# Nanobody substitutions against an Smr domain-containing protein

A tryptophan stands out from a helix near the N-terminus of the target, an Smr domain-containing protein from Candidatus Uhrbacteria. The starting binder, a 126-residue nanobody, surrounds its ring with framework and CDR side chains. All structures and effects described here come from computation, with no experimental measurement.

Target sequence: MEEDTSVLLWAAEEGDVPILDLHGMRGVEARHVLESFLHHHYLQGERVVRIVHGRGDGILRQEVHHLLSHIHFVDQFQDATHPALVGAVTVALFYSSQSK

Starting nanobody: QVQLQESGGGLVMTGGSLRLSCAVSGRTSSIAGVAWFRQAPGKEREFVSGMGWRSGFTYSADSVKDRFTISRDKTKNTVYLQMNSLKPEDTAVYYCAARAGRRSGGTPTGRLDVYWGQGTQVTVSS

Modelled complex:
Amino acid sequence: MEEDTSVLLWAAEEGDVPILDLHGMRGVEARHVLESFLHHHYLQGERVVRIVHGRGDGILRQEVHHLLSHIHFVDQFQDATHPALVGAVTVALFYSSQSK
Amino acid sequence: QVQLQESGGGLVMTGGSLRLSCAVSGRTSSIAGVAWFRQAPGKEREFVSGMGWRSGFTYSADSVKDRFTISRDKTKNTVYLQMNSLKPEDTAVYYCAARAGRRSGGTPTGRLDVYWGQGTQVTVSS
Repeated sequence: MEEDTSVLLWAAEEGDVPILDLHGMRGVEARHVLESFLHHHYLQGERVVRIVHGRGDGILRQEVHHLLSHIHFVDQFQDATHPALVGAVTVALFYSSQSK
Repeated sequence: QVQLQESGGGLVMTGGSLRLSCAVSGRTSSIAGVAWFRQAPGKEREFVSGMGWRSGFTYSADSVKDRFTISRDKTKNTVYLQMNSLKPEDTAVYYCAARAGRRSGGTPTGRLDVYWGQGTQVTVSS
């Protein structure tokens, strides 16, 4: 793992980063809210975000991962590894978007 | 494996400056990154500023990025946190932490262990 990516992932799981809570939402609603959230924070120059989808049956998690895999400014994403977040949270890293 | 020891905490007036030090020892070649965290009374521990061990890449929380600077002295394996324009809300115990690879040596899993220092108190008075 690249050192830079490791620092960003550490900040994503442990820091004060933008959070979107989607648990309890249905697929279409969740996709729209997630897309808006991702574009907004990417344009604001954020590097990392945290997405709460809940543990449930995994359907919302799969929807989140599917959308993230199709957004070109998302560098990578993964399930959170922190014990308090495992199964309920995905973290995403953006490519650097802005000068300044 | 990796040991960290913070120093430099203390009492400082609002608007003042303080530099924290973190002495890092042990298997430092396995370190991927270091970071400062802080925990105020009754609050969760929060990420403050981190850096890549060899790369020098830094990332700081928005609330401190204009005032705090993380740096490293490679010759002494010491990590610093320069804190300027201190505010009462910066009052906390500050911890140095390192993420380091496992000693199994041959298998990169993307998983790292985290090692923590004992903490140093910073108190910012008005």

Numbering runs sequentially along each chain and follows no antibody scheme. Binder Ala35, Phe37, Ala97, Arg99 and Val114 enclose the tryptophan, target Trp10, while CDR2 meets target Glu3, Asp4, Val7, Leu8 and Ala11. Each mutant is compared with the parent sequence, meaning the best design up to that point.

## S55N

S55N in CDR2 is computed to be strongly unfavorable. Binder Ser55 hydrogen-bonds to target Asp4 and, through its backbone, to Glu3, but the asparagine mutant has no reliable binding mode. The longer amide may not fit where a small hydroxyl does.

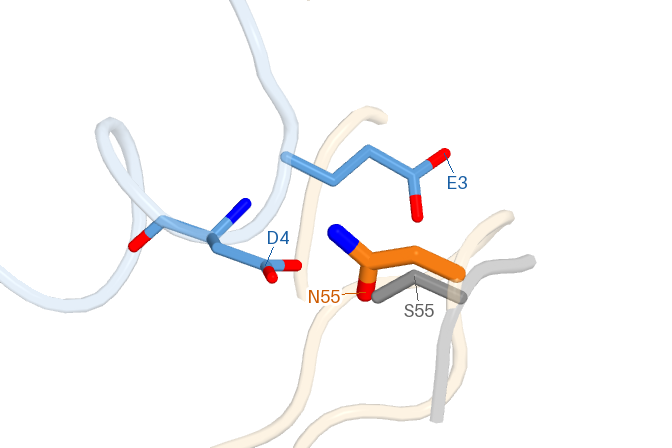
S55N overlaid on the parent's pose, with the old side chain gray, the new one orange, and target Glu3 and Asp4 blue. The close-ups each come from a single predicted structure, whose polar contacts are dashed; the description keeps to bonds found in a majority of the models.

## R54I, R99F and L112K

Together, R54I, R99F and L112K are predicted to be very harmful. In the parent, binder Arg54 forms a salt bridge with target Glu3, Arg99 lies against Trp10, and Leu112 only grazes Ser6. Both arginines become hydrophobic and the complex can no longer be placed with confidence, though no single substitution can be blamed.

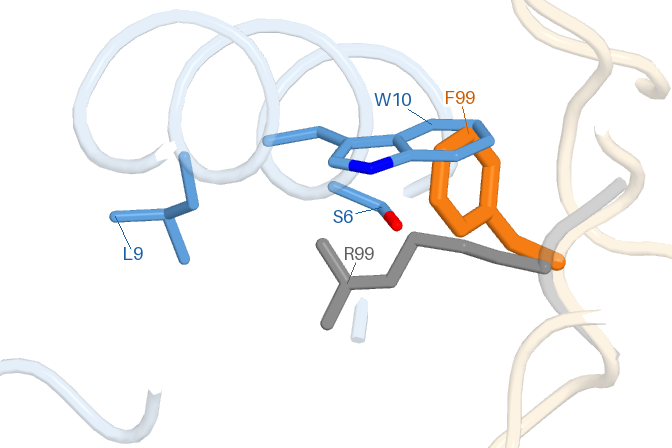
R99F overlaid on the parent's pose, with target Ser6, Leu9 and Trp10.

## G33S

With G33S in CDR1, the modelled interaction gets stronger. Binder Gly33 scarcely reaches target Trp10, whereas serine hydrogen-bonds to target Ser6. Binder Arg99 also gains a hydrogen bond to the Ser6 backbone, and Phe47 now contacts Trp10. A small hydroxyl seems to supply a polar partner without crowding the helix. This mutant becomes the parent sequence.

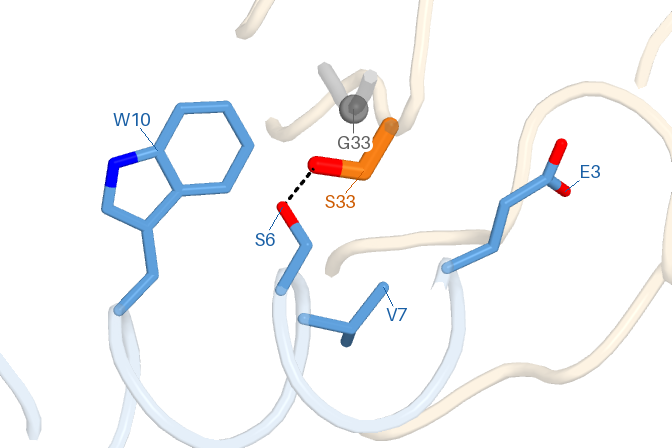
G33S with target Glu3, Ser6, Val7 and Trp10.

## R54K, F57Y and R99Y

The mutant carrying R54K, F57Y and R99Y is far inferior by the score. It alters the binder's salt bridge to target Glu3, the ring covering Asp4, Val7 and Leu8, and the arginine linking Ser6 with Trp10. No dependable pose emerges, and this mutant alone cannot separate the effects.

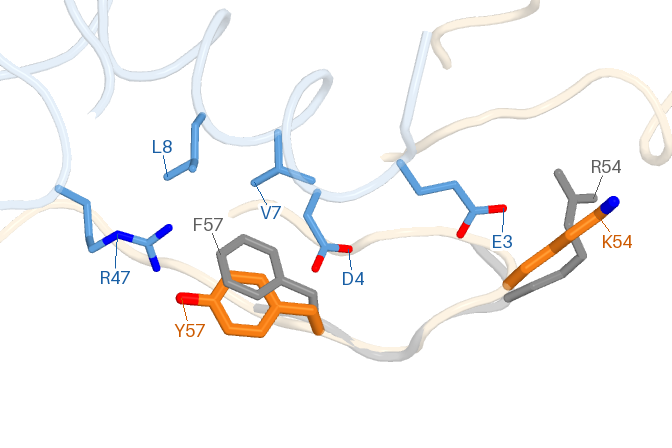
F57Y and R54K overlaid on the parent's pose, with target Glu3, Asp4, Val7, Leu8 and Arg47.

## F57Y

F57Y alone makes the modelled interaction much weaker. Binder Phe57 rests on target Asp4, Val7 and Leu8, and with tyrosine the pose becomes uncertain. The added hydroxyl may lack room or a partner on this largely nonpolar patch. This substitution would be enough to explain the preceding result.

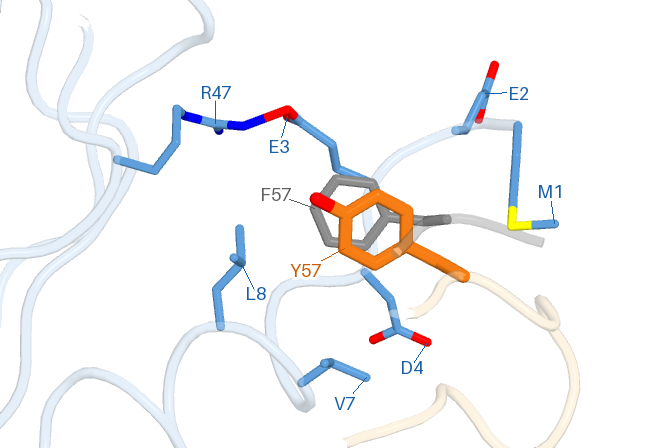
F57Y with target Met1, Glu2, Glu3, Asp4, Val7, Leu8 and Arg47.

## R54H, R99H and V114I

Combining R54H, R99H and V114I is computed to be highly unfavorable, and leaves no trustworthy pose. Histidine is shorter than arginine and mostly neutral, so it may not sustain the binder's links to target Glu3 and Ser6. Isoleucine also adds bulk beside target Trp10. Any of these could contribute.

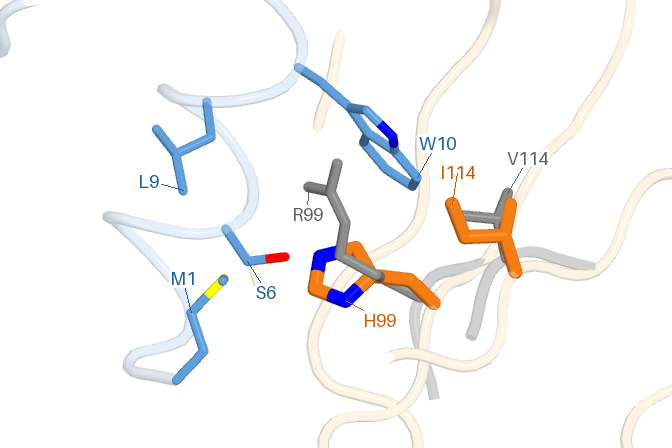
R99H and V114I overlaid on the parent's pose, with target Met1, Ser6, Leu9 and Trp10.

## I31T

I31T in CDR1 is predicted to be helpful, and joins G33S in the parent sequence. Both isoleucine and threonine merely brush target Glu3, so the contacts do not explain the gain. A smaller, more polar residue may simply suit this acidic edge.

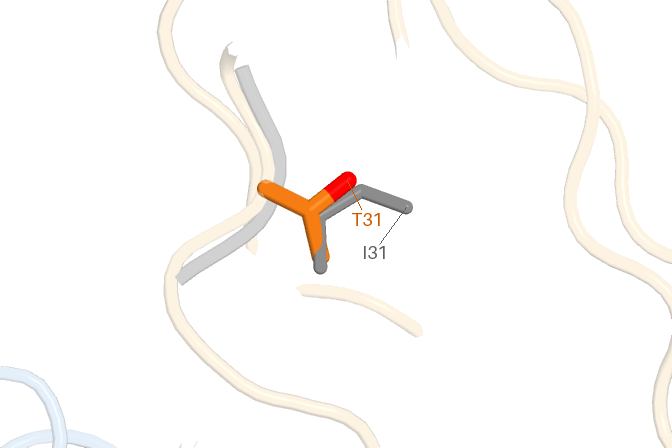
I31T, with no target residue close enough to be drawn.

## A32R

A32R in CDR1 is inferior by the score. Binder Ala32 makes only glancing contact with target Glu3. Arginine extends toward Met1 and Ser6 as well, but engages none of them firmly, so its length and charge apparently earn little here.

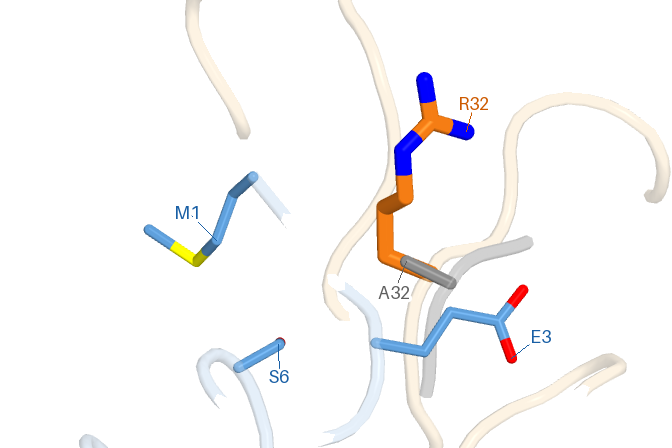
A32R with target Met1, Glu3 and Ser6.

## G52L

G52L in CDR2 is predicted to be severely harmful. Binder Gly52 lies just within reach of target Glu3 and Val7, and the leucine mutant has no well-defined pose. There may be no room for a large side chain, or the loop may need glycine's backbone freedom.

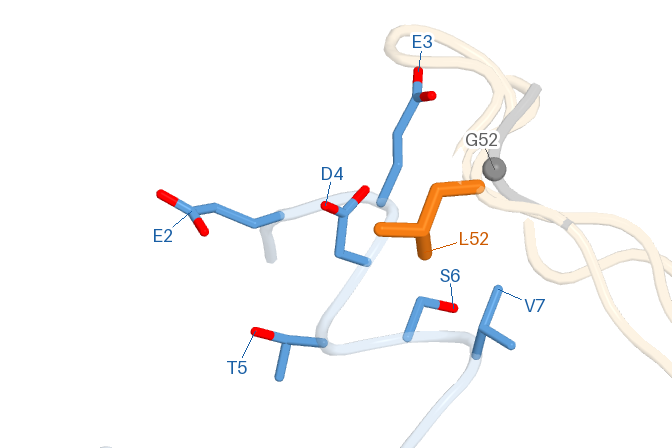
G52L overlaid on the parent's pose, with target Glu2 through Val7.

## S33P

The modelled interaction gets far weaker with S33P. Proline removes the hydroxyl that bonds to target Ser6 and constrains the CDR1 backbone. Either change could explain why the binder no longer docks convincingly.

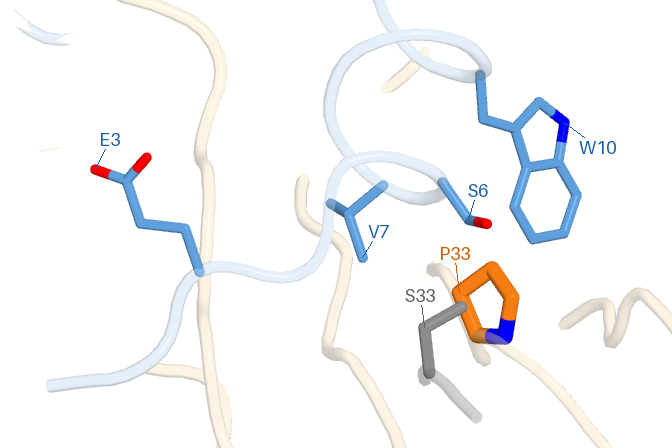
S33P with target Glu3, Ser6, Val7 and Trp10.

## A32R, S104D and P108L

A32R with S104D and P108L is computed to be unfavorable. Binder Arg32 now lies against target Glu3, and Ser55 gains a hydrogen bond and packing there. However, binder Phe47 loses contact with target Glu14, and Arg99 gives up a hydrogen bond to Ser6, losses that may outweigh the gains. CDR3 positions 104 and 108 have no lasting target contact before or after.

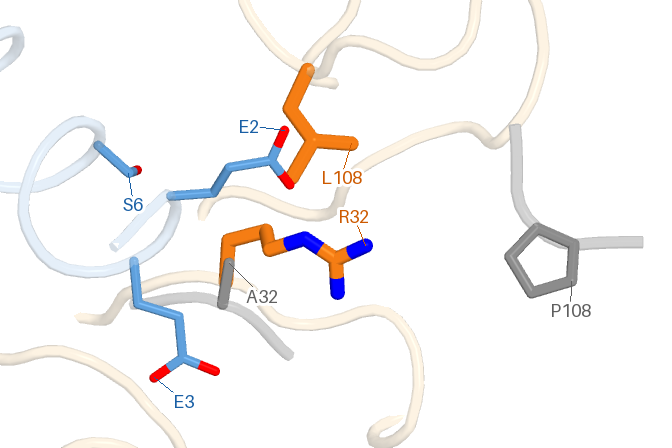
A32R and P108L with target Glu2, Glu3 and Ser6.

## S29F, A32R and R111D

The mutant with S29F, A32R and R111D is superior by the score, and all three substitutions enter the parent sequence. Binder Arg32 hydrogen-bonds to the backbone of target Met1 and lies along Glu2 and Glu3. Binder Ser55 adds a hydrogen bond and packing with Glu3, and Arg99 reaches Met1, while Arg54 loses its salt bridge to Glu3.

Binder positions 29 and 111 make no persistent target contact. Since A32R alone was unfavorable, one or both may act indirectly, perhaps by shaping the loops so that Arg32 can engage the target's N-terminus.

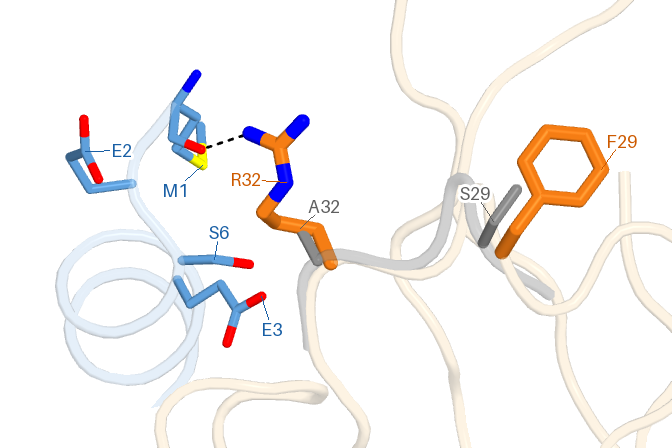
A32R and S29F with target Met1, Glu2, Glu3 and Ser6.

## R54K

R54K is predicted to be harmless but no improvement, so the parent sequence keeps arginine. Binder residue 54 now holds target Glu3 through a backbone hydrogen bond, which lysine preserves, probably explaining the tolerance. Packing of binder Ser55 on Glu3 and of Arg99 on Met1 disappears at little apparent cost.

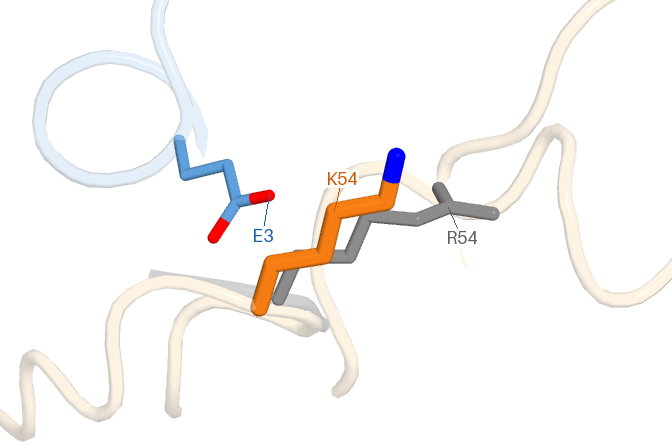
R54K with target Glu3.

## A97Y

A97Y in CDR3 is far inferior by the score. Binder Ala97 sits directly against target Trp10, and the tyrosine mutant finds no credible pose. The small methyl group probably leaves space for the indole that a second ring would take away.

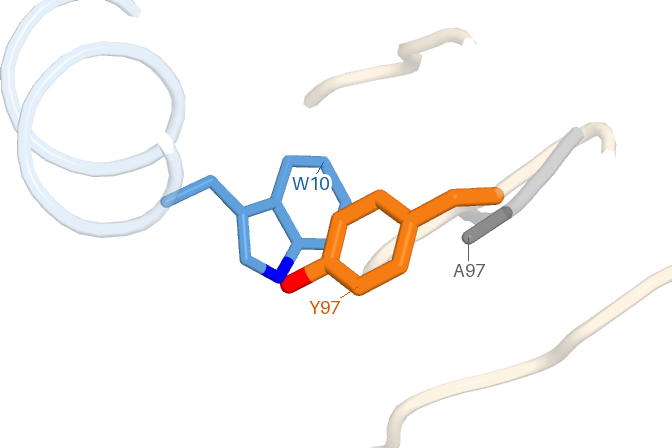
A97Y overlaid on the parent's pose, with target Trp10.

## S55Y

With S55Y, the modelled interaction weakens sharply and the pose is unresolved. Binder Ser55 hydrogen-bonds to both target Glu3 and Asp4 in this parent. Tyrosine keeps a hydroxyl but carries it much farther out. Taken with S55N, this suggests that the position needs a short side chain as well as a polar one.

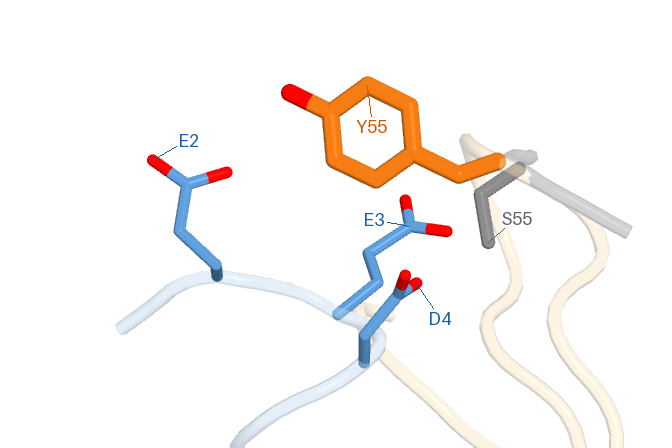
S55Y overlaid on the parent's pose, with target Glu2, Glu3 and Asp4.

## R99Y

R99Y in CDR3 is computed to be very unfavorable. Binder Arg99 contacts target Met1 and Trp10 and hydrogen-bonds to Ser6, including its backbone. The mutant adopts a different pose, with tyrosine against target Leu8, Arg47 and Val48 and bonded to the Arg47 backbone. A rigid ring apparently cannot reproduce arginine's combination of reach, packing and hydrogen-bond donation.

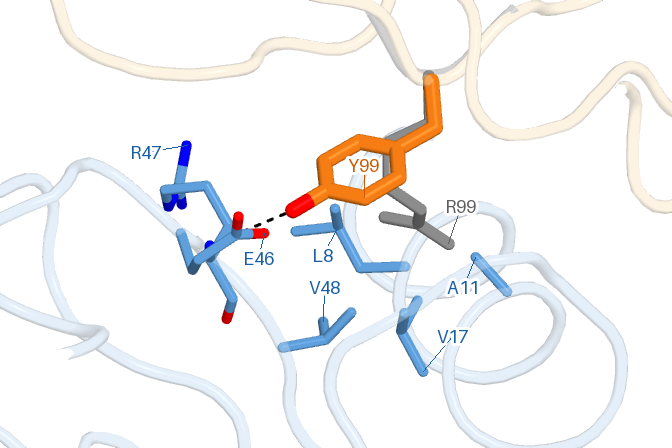
R99Y with the parent binder overlaid on the new pose, showing target Leu8, Ala11, Val17, Glu46, Arg47 and Val48.

## Y59L

Y59L in CDR2 is predicted to be harmful. Binder Tyr59 spans target Leu8, Ala11 and Arg47, whereas leucine only skims Val7, Leu8 and Ala11. Binder Ser55 also loses a hydrogen bond to Glu3. Hydrophobicity alone seems insufficient without the ring's length and flat surface.

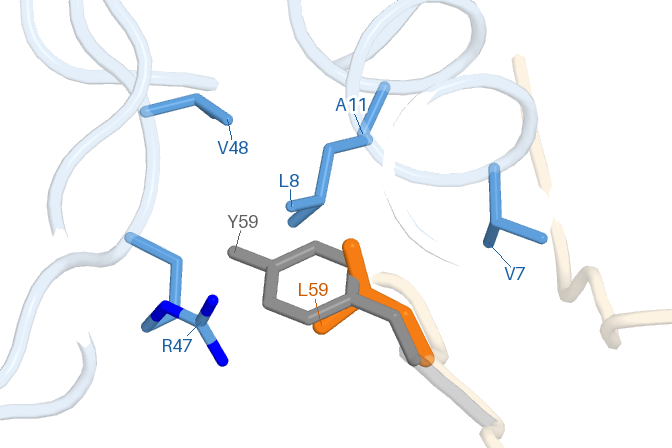
Y59L with target Val7, Leu8, Ala11, Arg47 and Val48.

## R32A, S33A and D111G

R32A, S33A and D111G together make the modelled interaction much weaker. Binder Ala32 retains only faint contact with target Glu3, and Ala33 trades the Ser6 hydrogen bond for packing on Trp10. Position 111 still has no stable contact.

Binder Arg99 loses its hold on target Met1 and the Ser6 backbone, and Ser55 no longer packs against Glu3. The salt bridge from binder Arg54 to Glu3 returns but does not compensate. Loss of the polar network is a plausible cause, although the substitutions cannot be weighed individually.

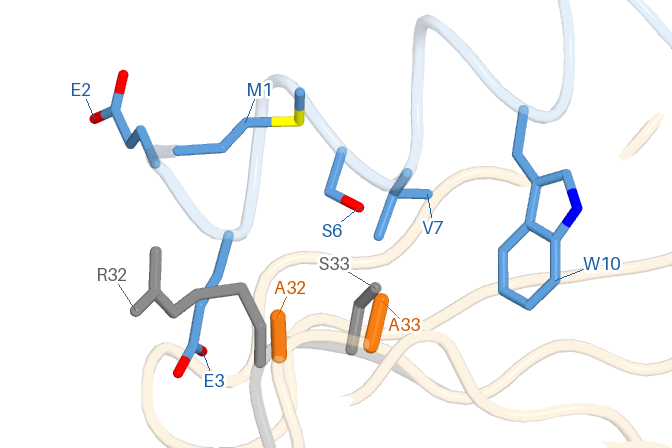
S33A and R32A with target Met1, Glu2, Glu3, Ser6, Val7 and Trp10.

## G52T, S55G and F57Y

The CDR2 mutant G52T, S55G and F57Y is greatly inferior by the score, with no reliable pose. It adds bulk near target Val7, removes the hydroxyl serving Glu3 and Asp4, and repeats a tyrosine that was unfavorable alone in an earlier parent. The separate effects of G52T and S55G remain unknown.

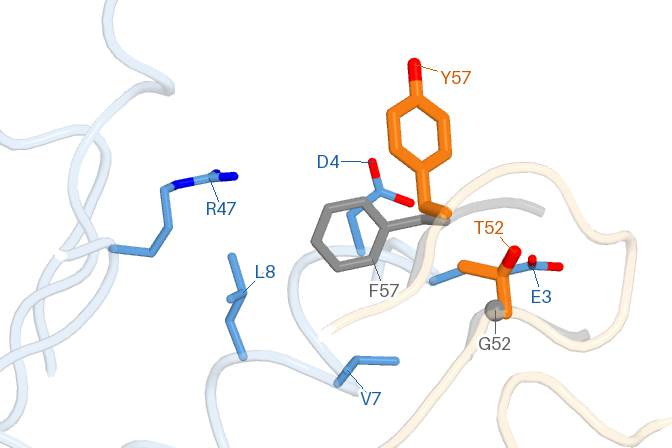
F57Y and G52T overlaid on the parent's pose, with target Glu3, Asp4, Val7, Leu8 and Arg47.

## The resulting design

The best design carries S29F, I31T, A32R, G33S and R111D. It is far superior to the start by the score, and its interface is predicted with confidence.

Final nanobody: QVQLQESGGGLVMTGGSLRLSCAVSGRTFSTRSVAWFRQAPGKEREFVSGMGWRSGFTYSADSVKDRFTISRDKTKNTVYLQMNSLKPEDTAVYYCAARAGRRSGGTPTGDLDVYWGQGTQVTVSS

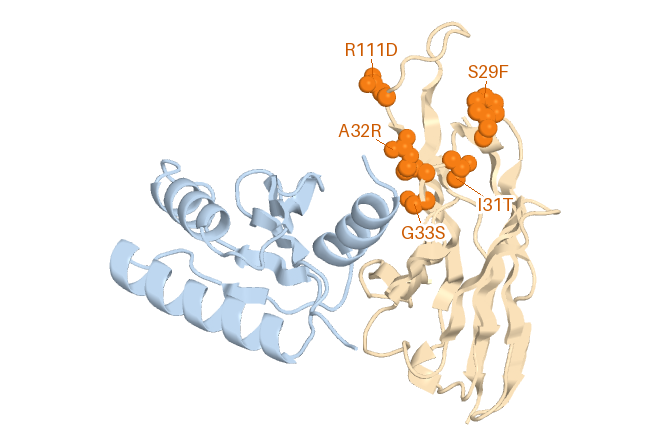
The final complex, with the target pale blue, the binder pale orange, and side chains that differ from the start as orange spheres.

## What the predictions favor

Target Trp10 sits in a pocket formed by binder Ala35, Phe37, Phe47, Ala97, Arg99 and Val114. The predictions favor keeping position 97 small and retaining Arg99, which joins Ser33 in hydrogen-bonding to target Ser6. Farther along the helix, target Glu14 meets binder Phe37 and Phe47 and forms a salt bridge with Arg45, although these framework positions were not varied.

The nonpolar stretch of target Val7, Leu8 and Ala11 favors aromatic cover, specifically phenylalanine at binder position 57 and tyrosine at 59. Target Glu3 and Asp4 favor hydrogen bonds from the CDR2 backbone and a compact Ser55, while binder position 54 accepts lysine or arginine in the final design. Threonine is preferred to isoleucine at binder position 31, and Arg32 is favored only in the mutant that also carries Phe29 and Asp111.

The predictions argue against added bulk at binder positions 52, 55 and 97, proline at 33, tyrosine at 57 or 99, and leucine at 59.